Minibinder mutations against the bacterial ribonuclease P protein component

The binder covers a surface of the bacterial ribonuclease P protein component made up of a helix, the loop that follows it and several nearby strands. Aromatic side chains and exposed backbone lie among arginines and lysines. The starting design, a 64-residue minibinder, meets this surface with its first two helices and the loops on either side of the second.

Target sequence: MSFKFSRARRIRTRTEFQYIYEHGRLYKDEYFRIFYVRTDPTEPGRLGLSISKKLGKAHVRNRLKRLIREGFRTHPELTAGLEMIVQPRSEALTLTSTQFSQRFVAALTALRAR

Starting binder sequence: QDFEELLDEFFDLLERYQEVRRKKKNAKPIPIPDFLFELDDSDEEIAKMKEQMKKIREWLEENQ

Predicted complex (target, then binder):
């Protein structure tokens, strides 16, 4: 059950990414670029990650992926009815893990209010 | 100009393109390349990005 639910909540294919870039809108702040489309508000959100290799080595990028996935998973009230591609910007590397998570939740809150 | 600045320019331009395209029902769309799935700063991928930006700018000049 949880494994199937996790797969249904991820955006993984190039075709899925292309759809969001073609039909979505851009949210941008100092730390994130987020492309998103609105879907049925009763459906759980779906998350794709697009992390520049320029941000660092694999362990740096994997840490950012984990923080984004955790923030997304733990805030369904902010992500329901959204399919999004999250791109951390280089300024996000200046943040501690706690600050990164706080700034990500702030970005989701601002995006939701649009 | 570094890679982060290039990404900002590209995605800002892409957003402008999508806004105009949605308003211009008769305008012929440009294909969106799939290289945006993984953001890579190799010379080849940077060249693809710049070529796409040129196509988007030309399209906007024709359709704005």
């Amino acid at each position: 059950m949880s494994f199937k639910f996790s797969r249904a909540r991820r955006i993984r294919t190039r075709t899925e990414f292309q759809y969001i870039y073609e039909h979505g809108r851009l949210y941008k702040d100092e730390y994130f670029r987020i492309f998103y489309v609105r879907t049925d508000p009763t459906e759980p959100g779906r998350l794709g990650l697009s992390i520049s290799k320029k941000l660092g080595k694999a362990h740096v990028r994997n840490r950012l992926k984990r923080l984004i996935r955790e923030g997304f998973r733990t805030h369904p009230e902010l992500t329901a009815g959204l399919e999004m591609i999250v791109q951390p910007r280089s300024e996000a590397l200046t943040l501690t893990s706690t600050q990164f998570s706080q700034r990500f939740v702030a970005a989701l809150t601002a995006l939701r209010a649009r | 100009q570094d890679f982060e600045e290039l990404l900002d320019e590209f995605f800002d331009l892409l957003e402008r393109y999508q806004e105009v395209r949605r308003k211009k029902k008769n305008a012929k769309p440009i294909p969106i390349p799939d290289f945006l799935f993984e953001l890579d700063d190799s010379d080849e991928e940077i060249a693809k990005m710049k070529e796409q930006m040129k196509k988007i700018r030309e399209w906007l000049e024709e359709n704005q």

All structures and outcomes here come from computational prediction, and none has been measured in an experiment. Each candidate is made from the best design so far and compared with it.

Gln18→Asn, in the binder's first helix, ranks far better and is carried forward. Glutamine hydrogen bonds to the backbone of target Tyr21 and rests against Glu22. Asparagine keeps both contacts, adds bonds to the backbone of target Glu22 and Gly24, and touches His23. The shorter amide seems well placed for the backbone exposed where the target helix ends. Binder Phe37 also gains a backbone hydrogen bond to target Ser50.

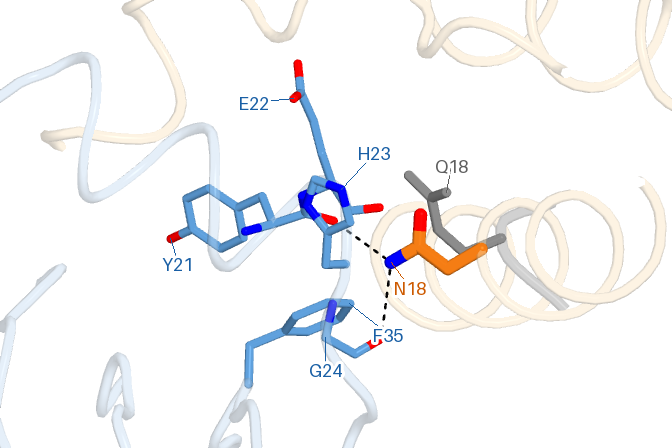
Gln18→Asn, with the old side chain in gray, the new one in orange, and target residues including Tyr21, Glu22 and Gly24 in blue. In every panel, a dashed line is a polar contact in that particular model; the text goes by what most predictions agree on, which may be fewer bonds.

Glu15→Ile, a turn earlier in the same helix, ranks worse and is dropped. Isoleucine still lies against target Arg25 and Leu26, but it cannot make glutamate's hydrogen bond to the Leu26 backbone. Binder Asn18 also loses its bond to target Gly24. This stretch of target backbone probably needs a polar partner.

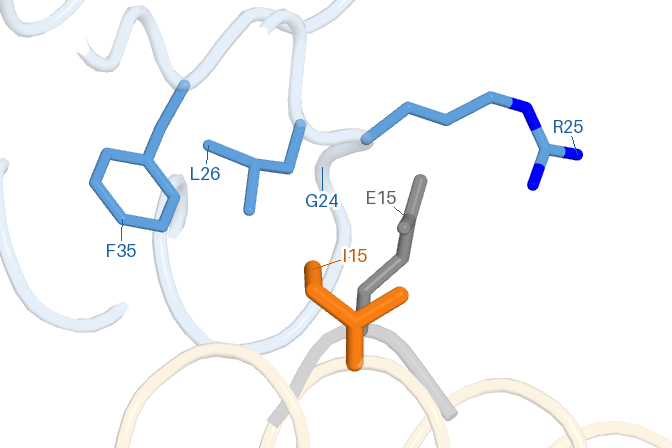
Glu15→Ile beside target Arg25 and Leu26.

Glu4→Gln with Phe11→Trp, both in the first helix, is computed to be strongly unfavorable and is discarded. Beforehand, binder Glu4 forms a salt bridge with target Arg33, and Phe11 nestles among target Tyr21, Arg33, Phe35 and Gln87. Afterward, the binder cannot be placed reliably. The lost charge, crowding by the larger ring, or both could be responsible.

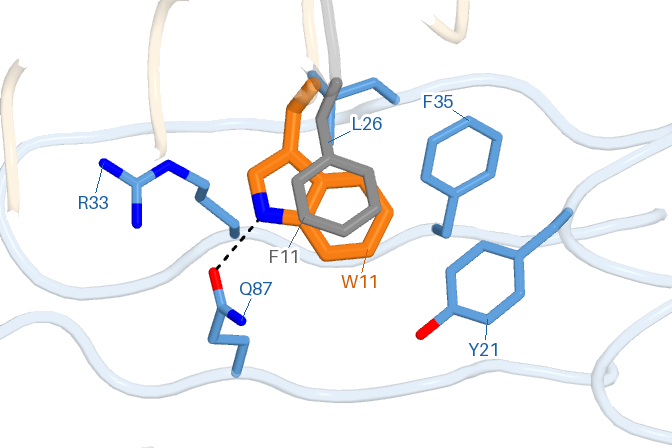
Phe11→Trp among target Tyr21, Arg33, Phe35 and Gln87.

Leu36→Met, in the second helix, leaves the ranking about the same, so leucine stays. Either side chain leans on target Tyr21, and the hydrogen bonds to target Tyr21 and Ser50 persist. These bonds come from the binder's backbone, which may explain the tolerance.

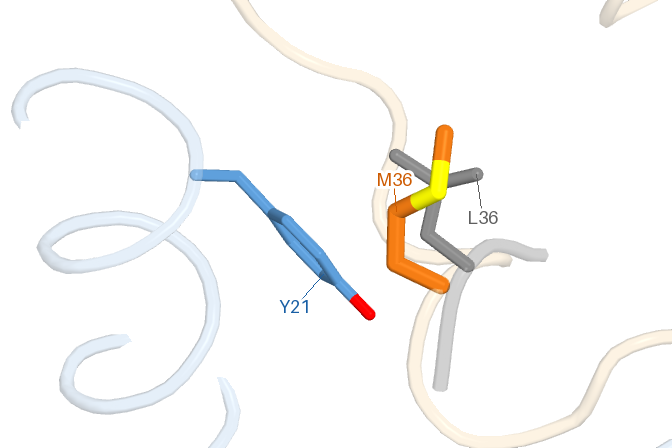
Leu36→Met next to target Tyr21.

The candidate combining Glu15→Lys with the loop mutation Ile30→Glu ranks far worse and is set aside. Binder Glu15 normally touches target Arg25 and bonds to the Leu26 backbone, while binder Ile30 has no consistent target partner. The mutant yields no trustworthy arrangement of the complex. Repulsion between lysine and target Arg25 is plausible, but an effect of Ile30→Glu on the binder's own structure cannot be excluded.

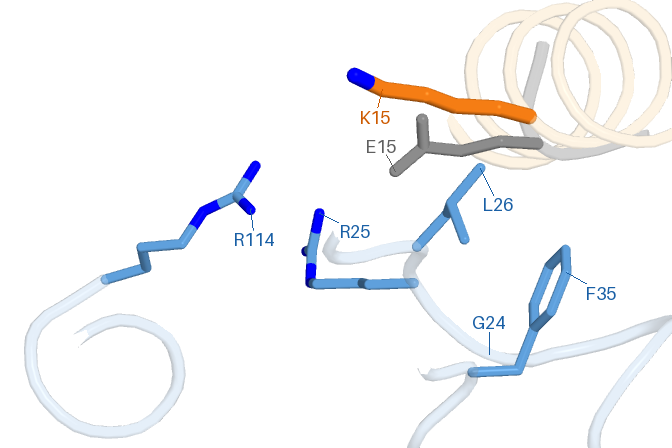
Glu15→Lys near target Gly24, Arg25 and Leu26.

Leu39→Phe, in the loop after the second helix, is computed to be unfavorable and is not kept. The ring retains leucine's contacts with target Ser50, Ser52 and Gln87 and also reaches Ile51. However, the backbone hydrogen bond to target Lys53 disappears, as does the one from binder Phe37 to target Ser50. The bulkier side chain may change how the loop sits.

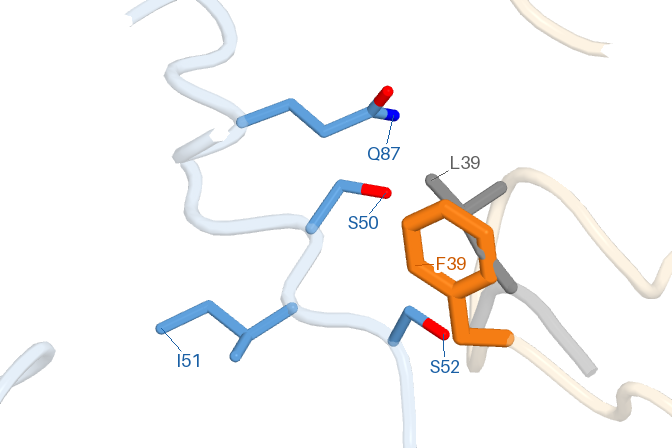
Leu39→Phe against target Ser50, Ile51, Ser52 and Gln87.

With Phe37→Trp in the second helix, the design ranks about the same, and phenylalanine remains. Tryptophan preserves the contact with target Phe17 and the backbone bond to Ser50, and it extends to target Arg14. There appears to be room for a larger ring, but little to gain from it.

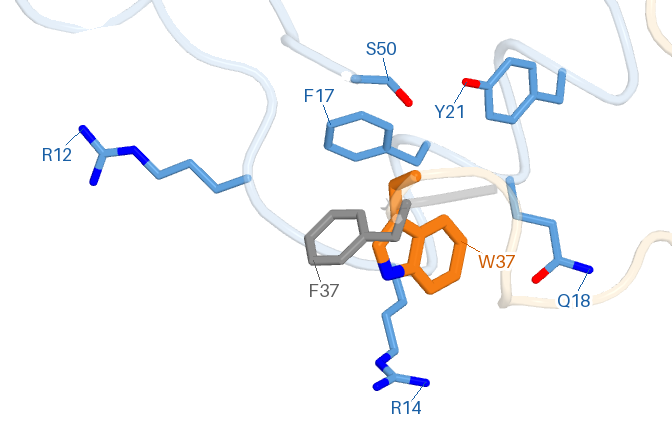
Phe37→Trp with target Arg14, Phe17 and Ser50.

Asp34→Ser in the second helix, together with Met49→Lys in the third, ranks far worse, and neither is retained. Aspartate has a salt bridge to target Arg14 that serine cannot form, whereas binder Met49 makes no lasting target contact. With both mutated, the binder's position becomes uncertain. Losing the charge pair may matter, or lysine may disturb the binder's fold.

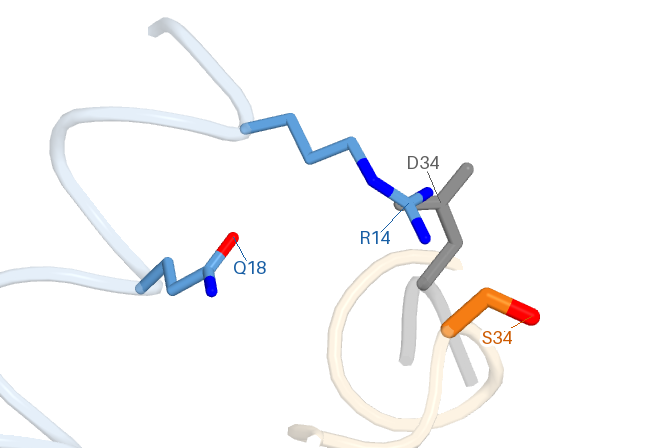
Asp34→Ser near target Arg14 and Gln18.

Phe3→Leu, near the start of the first helix, ranks worse and is rejected. Both residues touch target Lys54, though a flat ring may cover the lysine's hydrocarbon stem better. Farther away, binder Leu39 loses contact with target Gln87, and binder Phe37 loses its bond to target Ser50, suggesting a small shift in seating.

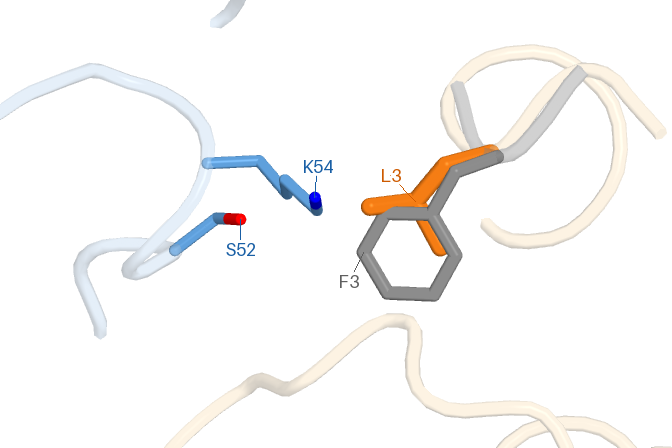
Phe3→Leu beside target Ser52 and Lys54.

Arg22→Glu, late in the first helix, makes little difference to the ranking and is not adopted. Arginine sits close to the like charge of target Arg25 but hydrogen bonds to the backbone of target His23 and Gly24. Glutamate trades those bonds for a salt bridge with Arg25, and the gain and loss may cancel.

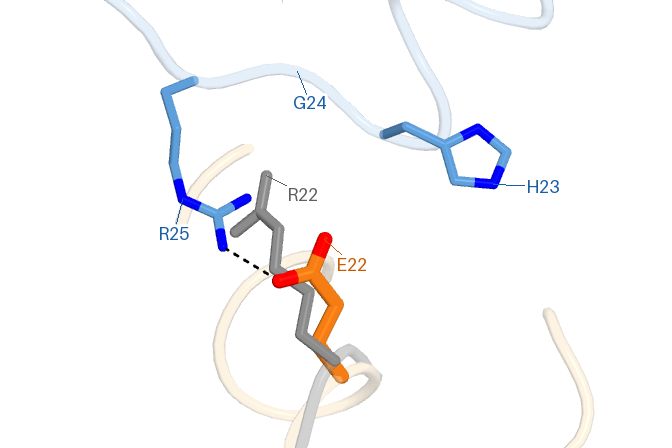
Arg22→Glu facing target His23, Gly24 and Arg25.

Arg22→Gln is also computed to be about neutral, so arginine stays. Glutamine removes the like-charge pairing and keeps the bond to target His23, but gives up the one to Gly24. Binder Glu15 meanwhile forms a salt bridge with target Arg25. Positive, negative and neutral polar side chains thus serve similarly at position 22.

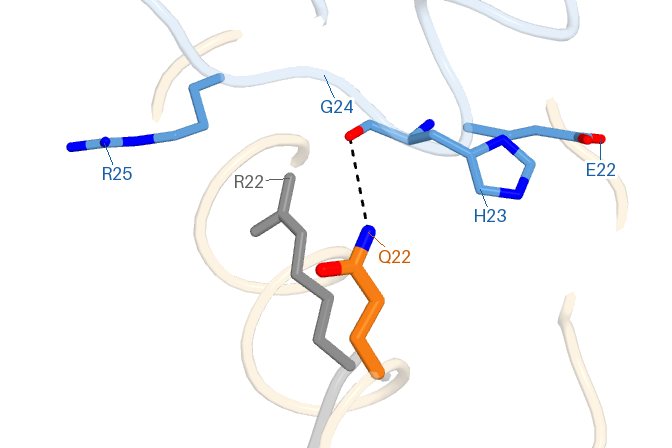
Arg22→Gln alongside target His23, Gly24 and Arg25.

Glu15→Asn ranks better and joins Asn18 in the best design so far. Asparagine keeps the packing against target Leu26 and the hydrogen bond to its backbone, but no longer touches Arg25. Binder Asn18 also stops resting on target Glu22. No new contact explains the gain, although a short, neutral amide may satisfy the same backbone with less flexibility and a smaller cost of shedding water.

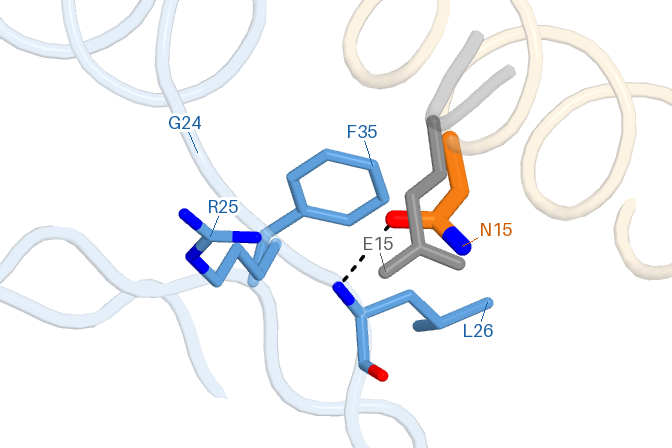
Glu15→Asn with target Arg25, Leu26 and Phe35.

Ile32→Met, in the loop before the second helix, ranks level with the best design so far and is not kept. Both residues lie against target Glu22 and use their backbone to hydrogen bond with target Gln18. Side-chain branching seems unimportant here.

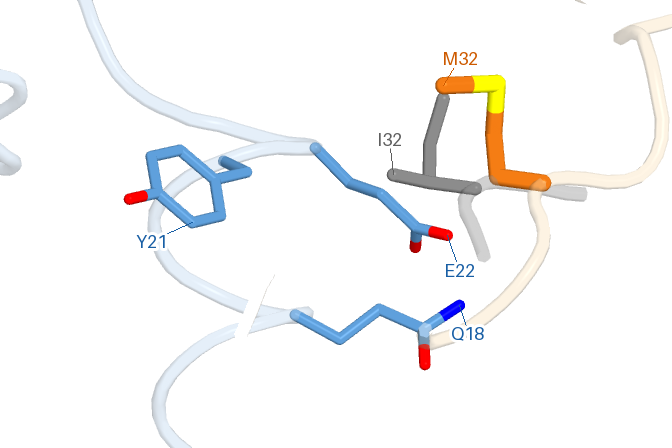
Ile32→Met next to target Gln18 and Glu22.

Pairing Arg21→Lys in the first helix with Leu36→Val in the second produces no clear change in rank, and neither goes forward. Lysine reproduces arginine's hydrogen bond to the backbone of target Glu22. Valine loses leucine's contacts with target Tyr21 and Ser50, but binder Phe35 now touches Tyr21 and makes a backbone bond to target Arg14, perhaps compensating.

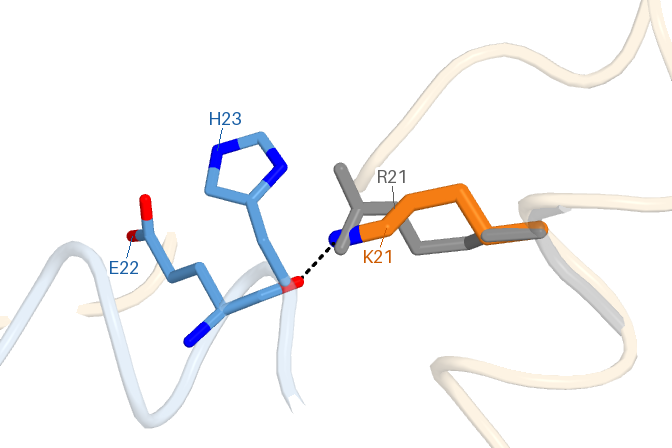
Arg21→Lys beside target Glu22 and His23.

Phe11→Tyr is computed to be unfavorable, so phenylalanine is retained. The ring stays among target Tyr21, Arg33 and Phe35 and reaches Leu26, while its new hydroxyl bonds to target Tyr21 and Gln87. Binder Glu4 also gains bonds to target Arg33 and Ser90. These added contacts do not explain the decline. One possibility is that burying the hydroxyl costs more than its bonds return.

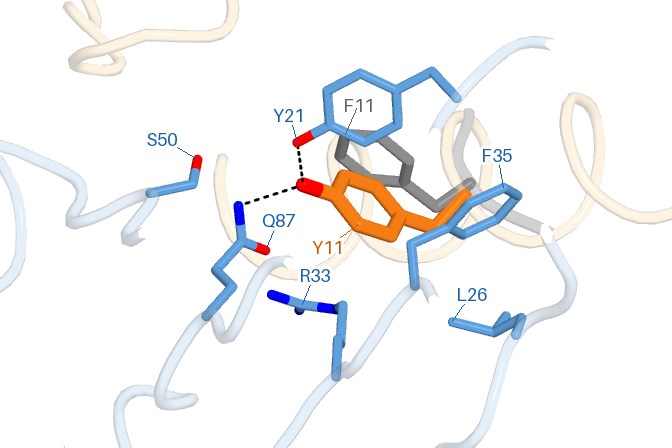
Phe11→Tyr among target Tyr21, Leu26, Arg33, Phe35 and Gln87.

Asp34→His with Leu39→Phe ranks worse and is dropped. Histidine still touches target Arg14 but loses the backbone hydrogen bond to it. Phenylalanine keeps contact with target Ser52, leaves Ser50 and Gln87, and this time gains a backbone bond to Lys53. Leu39→Phe was already unfavorable alone, so a poor fit of the ring may contribute, while the effect of histidine remains unresolved.

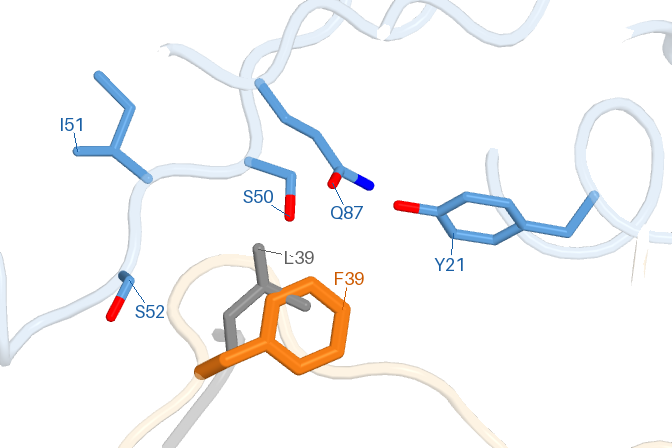
Leu39→Phe near target Ser50, Ser52 and Gln87.

Glu38→Asp, in the second helix, ranks about the same and is not taken forward from this candidate. Glutamate only grazes target Lys53, and aspartate only brushes target Ile51. Neither acid has a firm partner in this setting, which fits the lack of change.

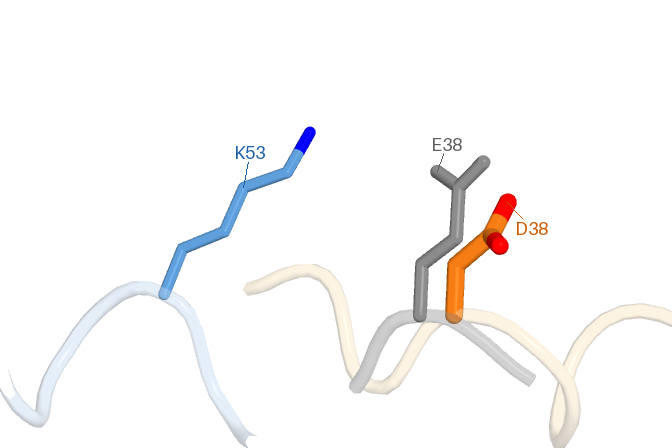
Glu38→Asp near target Lys53.

The ranking is essentially unchanged by Asp40→Glu in the following loop, and aspartate stays. Either acid forms a salt bridge with target Lys53. The longer glutamate also lies along that lysine, while binder Asp41 loses contact with target Lys54. The charge pair appears to accept either length.

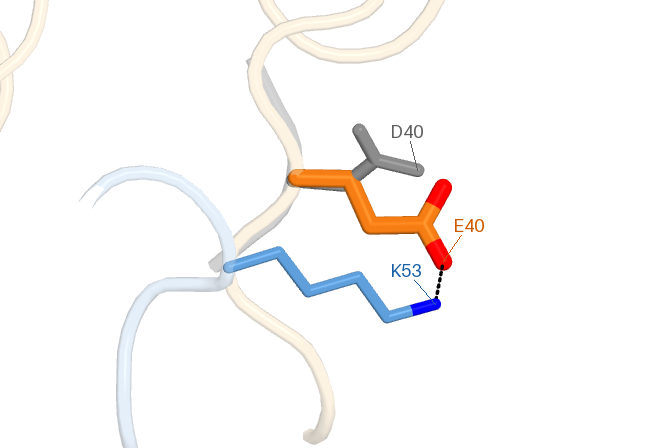
Asp40→Glu beside target Lys53.

Phe35→Ser with Glu38→Asp, both in the second helix, is computed to be favorable, and both are kept. Binder Phe35 has no stable target contact, and the serine just grazes target Arg14. Position 38 moves from a faint contact with target Lys53 to a salt bridge with Arg14. Binder Leu36 comes off target Tyr21, and binder Phe37 off Arg14. Since Glu38→Asp alone is neutral, the gain seems to need the serine, either in its own right or because removing the ring lets aspartate reach the arginine.

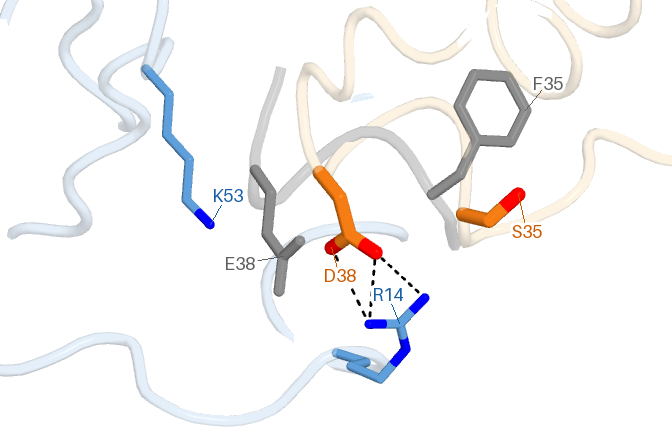
Phe35→Ser and Glu38→Asp with target Arg14 and Lys53.

The best design overall carries Glu15→Asn, Gln18→Asn, Phe35→Ser and Glu38→Asp. It ranks far better than the starting design, and its interface is predicted with confidence.

Final binder sequence: QDFEELLDEFFDLLNRYNEVRRKKKNAKPIPIPDSLFDLDDSDEEIAKMKEQMKKIREWLEENQ

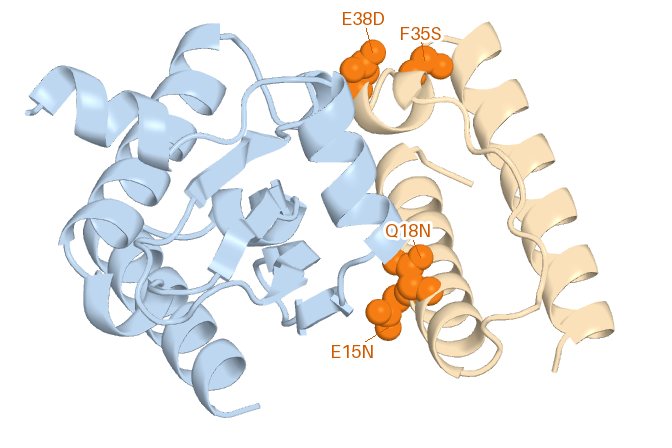
The whole final complex, with the target in pale blue, the binder in pale orange and the side chains that differ from the start as orange spheres.

Against this target, the predictions most clearly favor short polar side chains facing the exposed backbone from target Tyr21 to Leu26. Asparagine is the preferred residue among those tried at binder positions 15 and 18. Nonpolar packing comes from binder Phe11 and Leu14 against target Tyr21 and Phe35, from binder Phe3 on target Lys54, and from binder Leu39 on target Ser50, Ser52 and Gln87.

The favored design also meets the target's positive charges with acids. Binder Asp34 and Asp38 pair with target Arg14, with a small serine at binder position 35. Binder Asp8, Asp12 and Asp41 form further modelled salt bridges, although no mutation tests them. Binder positions 21, 22, 32, 36, 37 and 40 tolerate the replacements tried.

The predictions disfavor isoleucine at binder position 15, a hydroxyl on the ring at 11, phenylalanine at 39 and leucine at 3. The largest setbacks each remove an acid near a target arginine, which argues for caution, though each also includes a second mutation. An added hydrogen bond or salt bridge does not by itself ensure stronger predicted binding, and the size and polarity of the side chain still need to suit the site.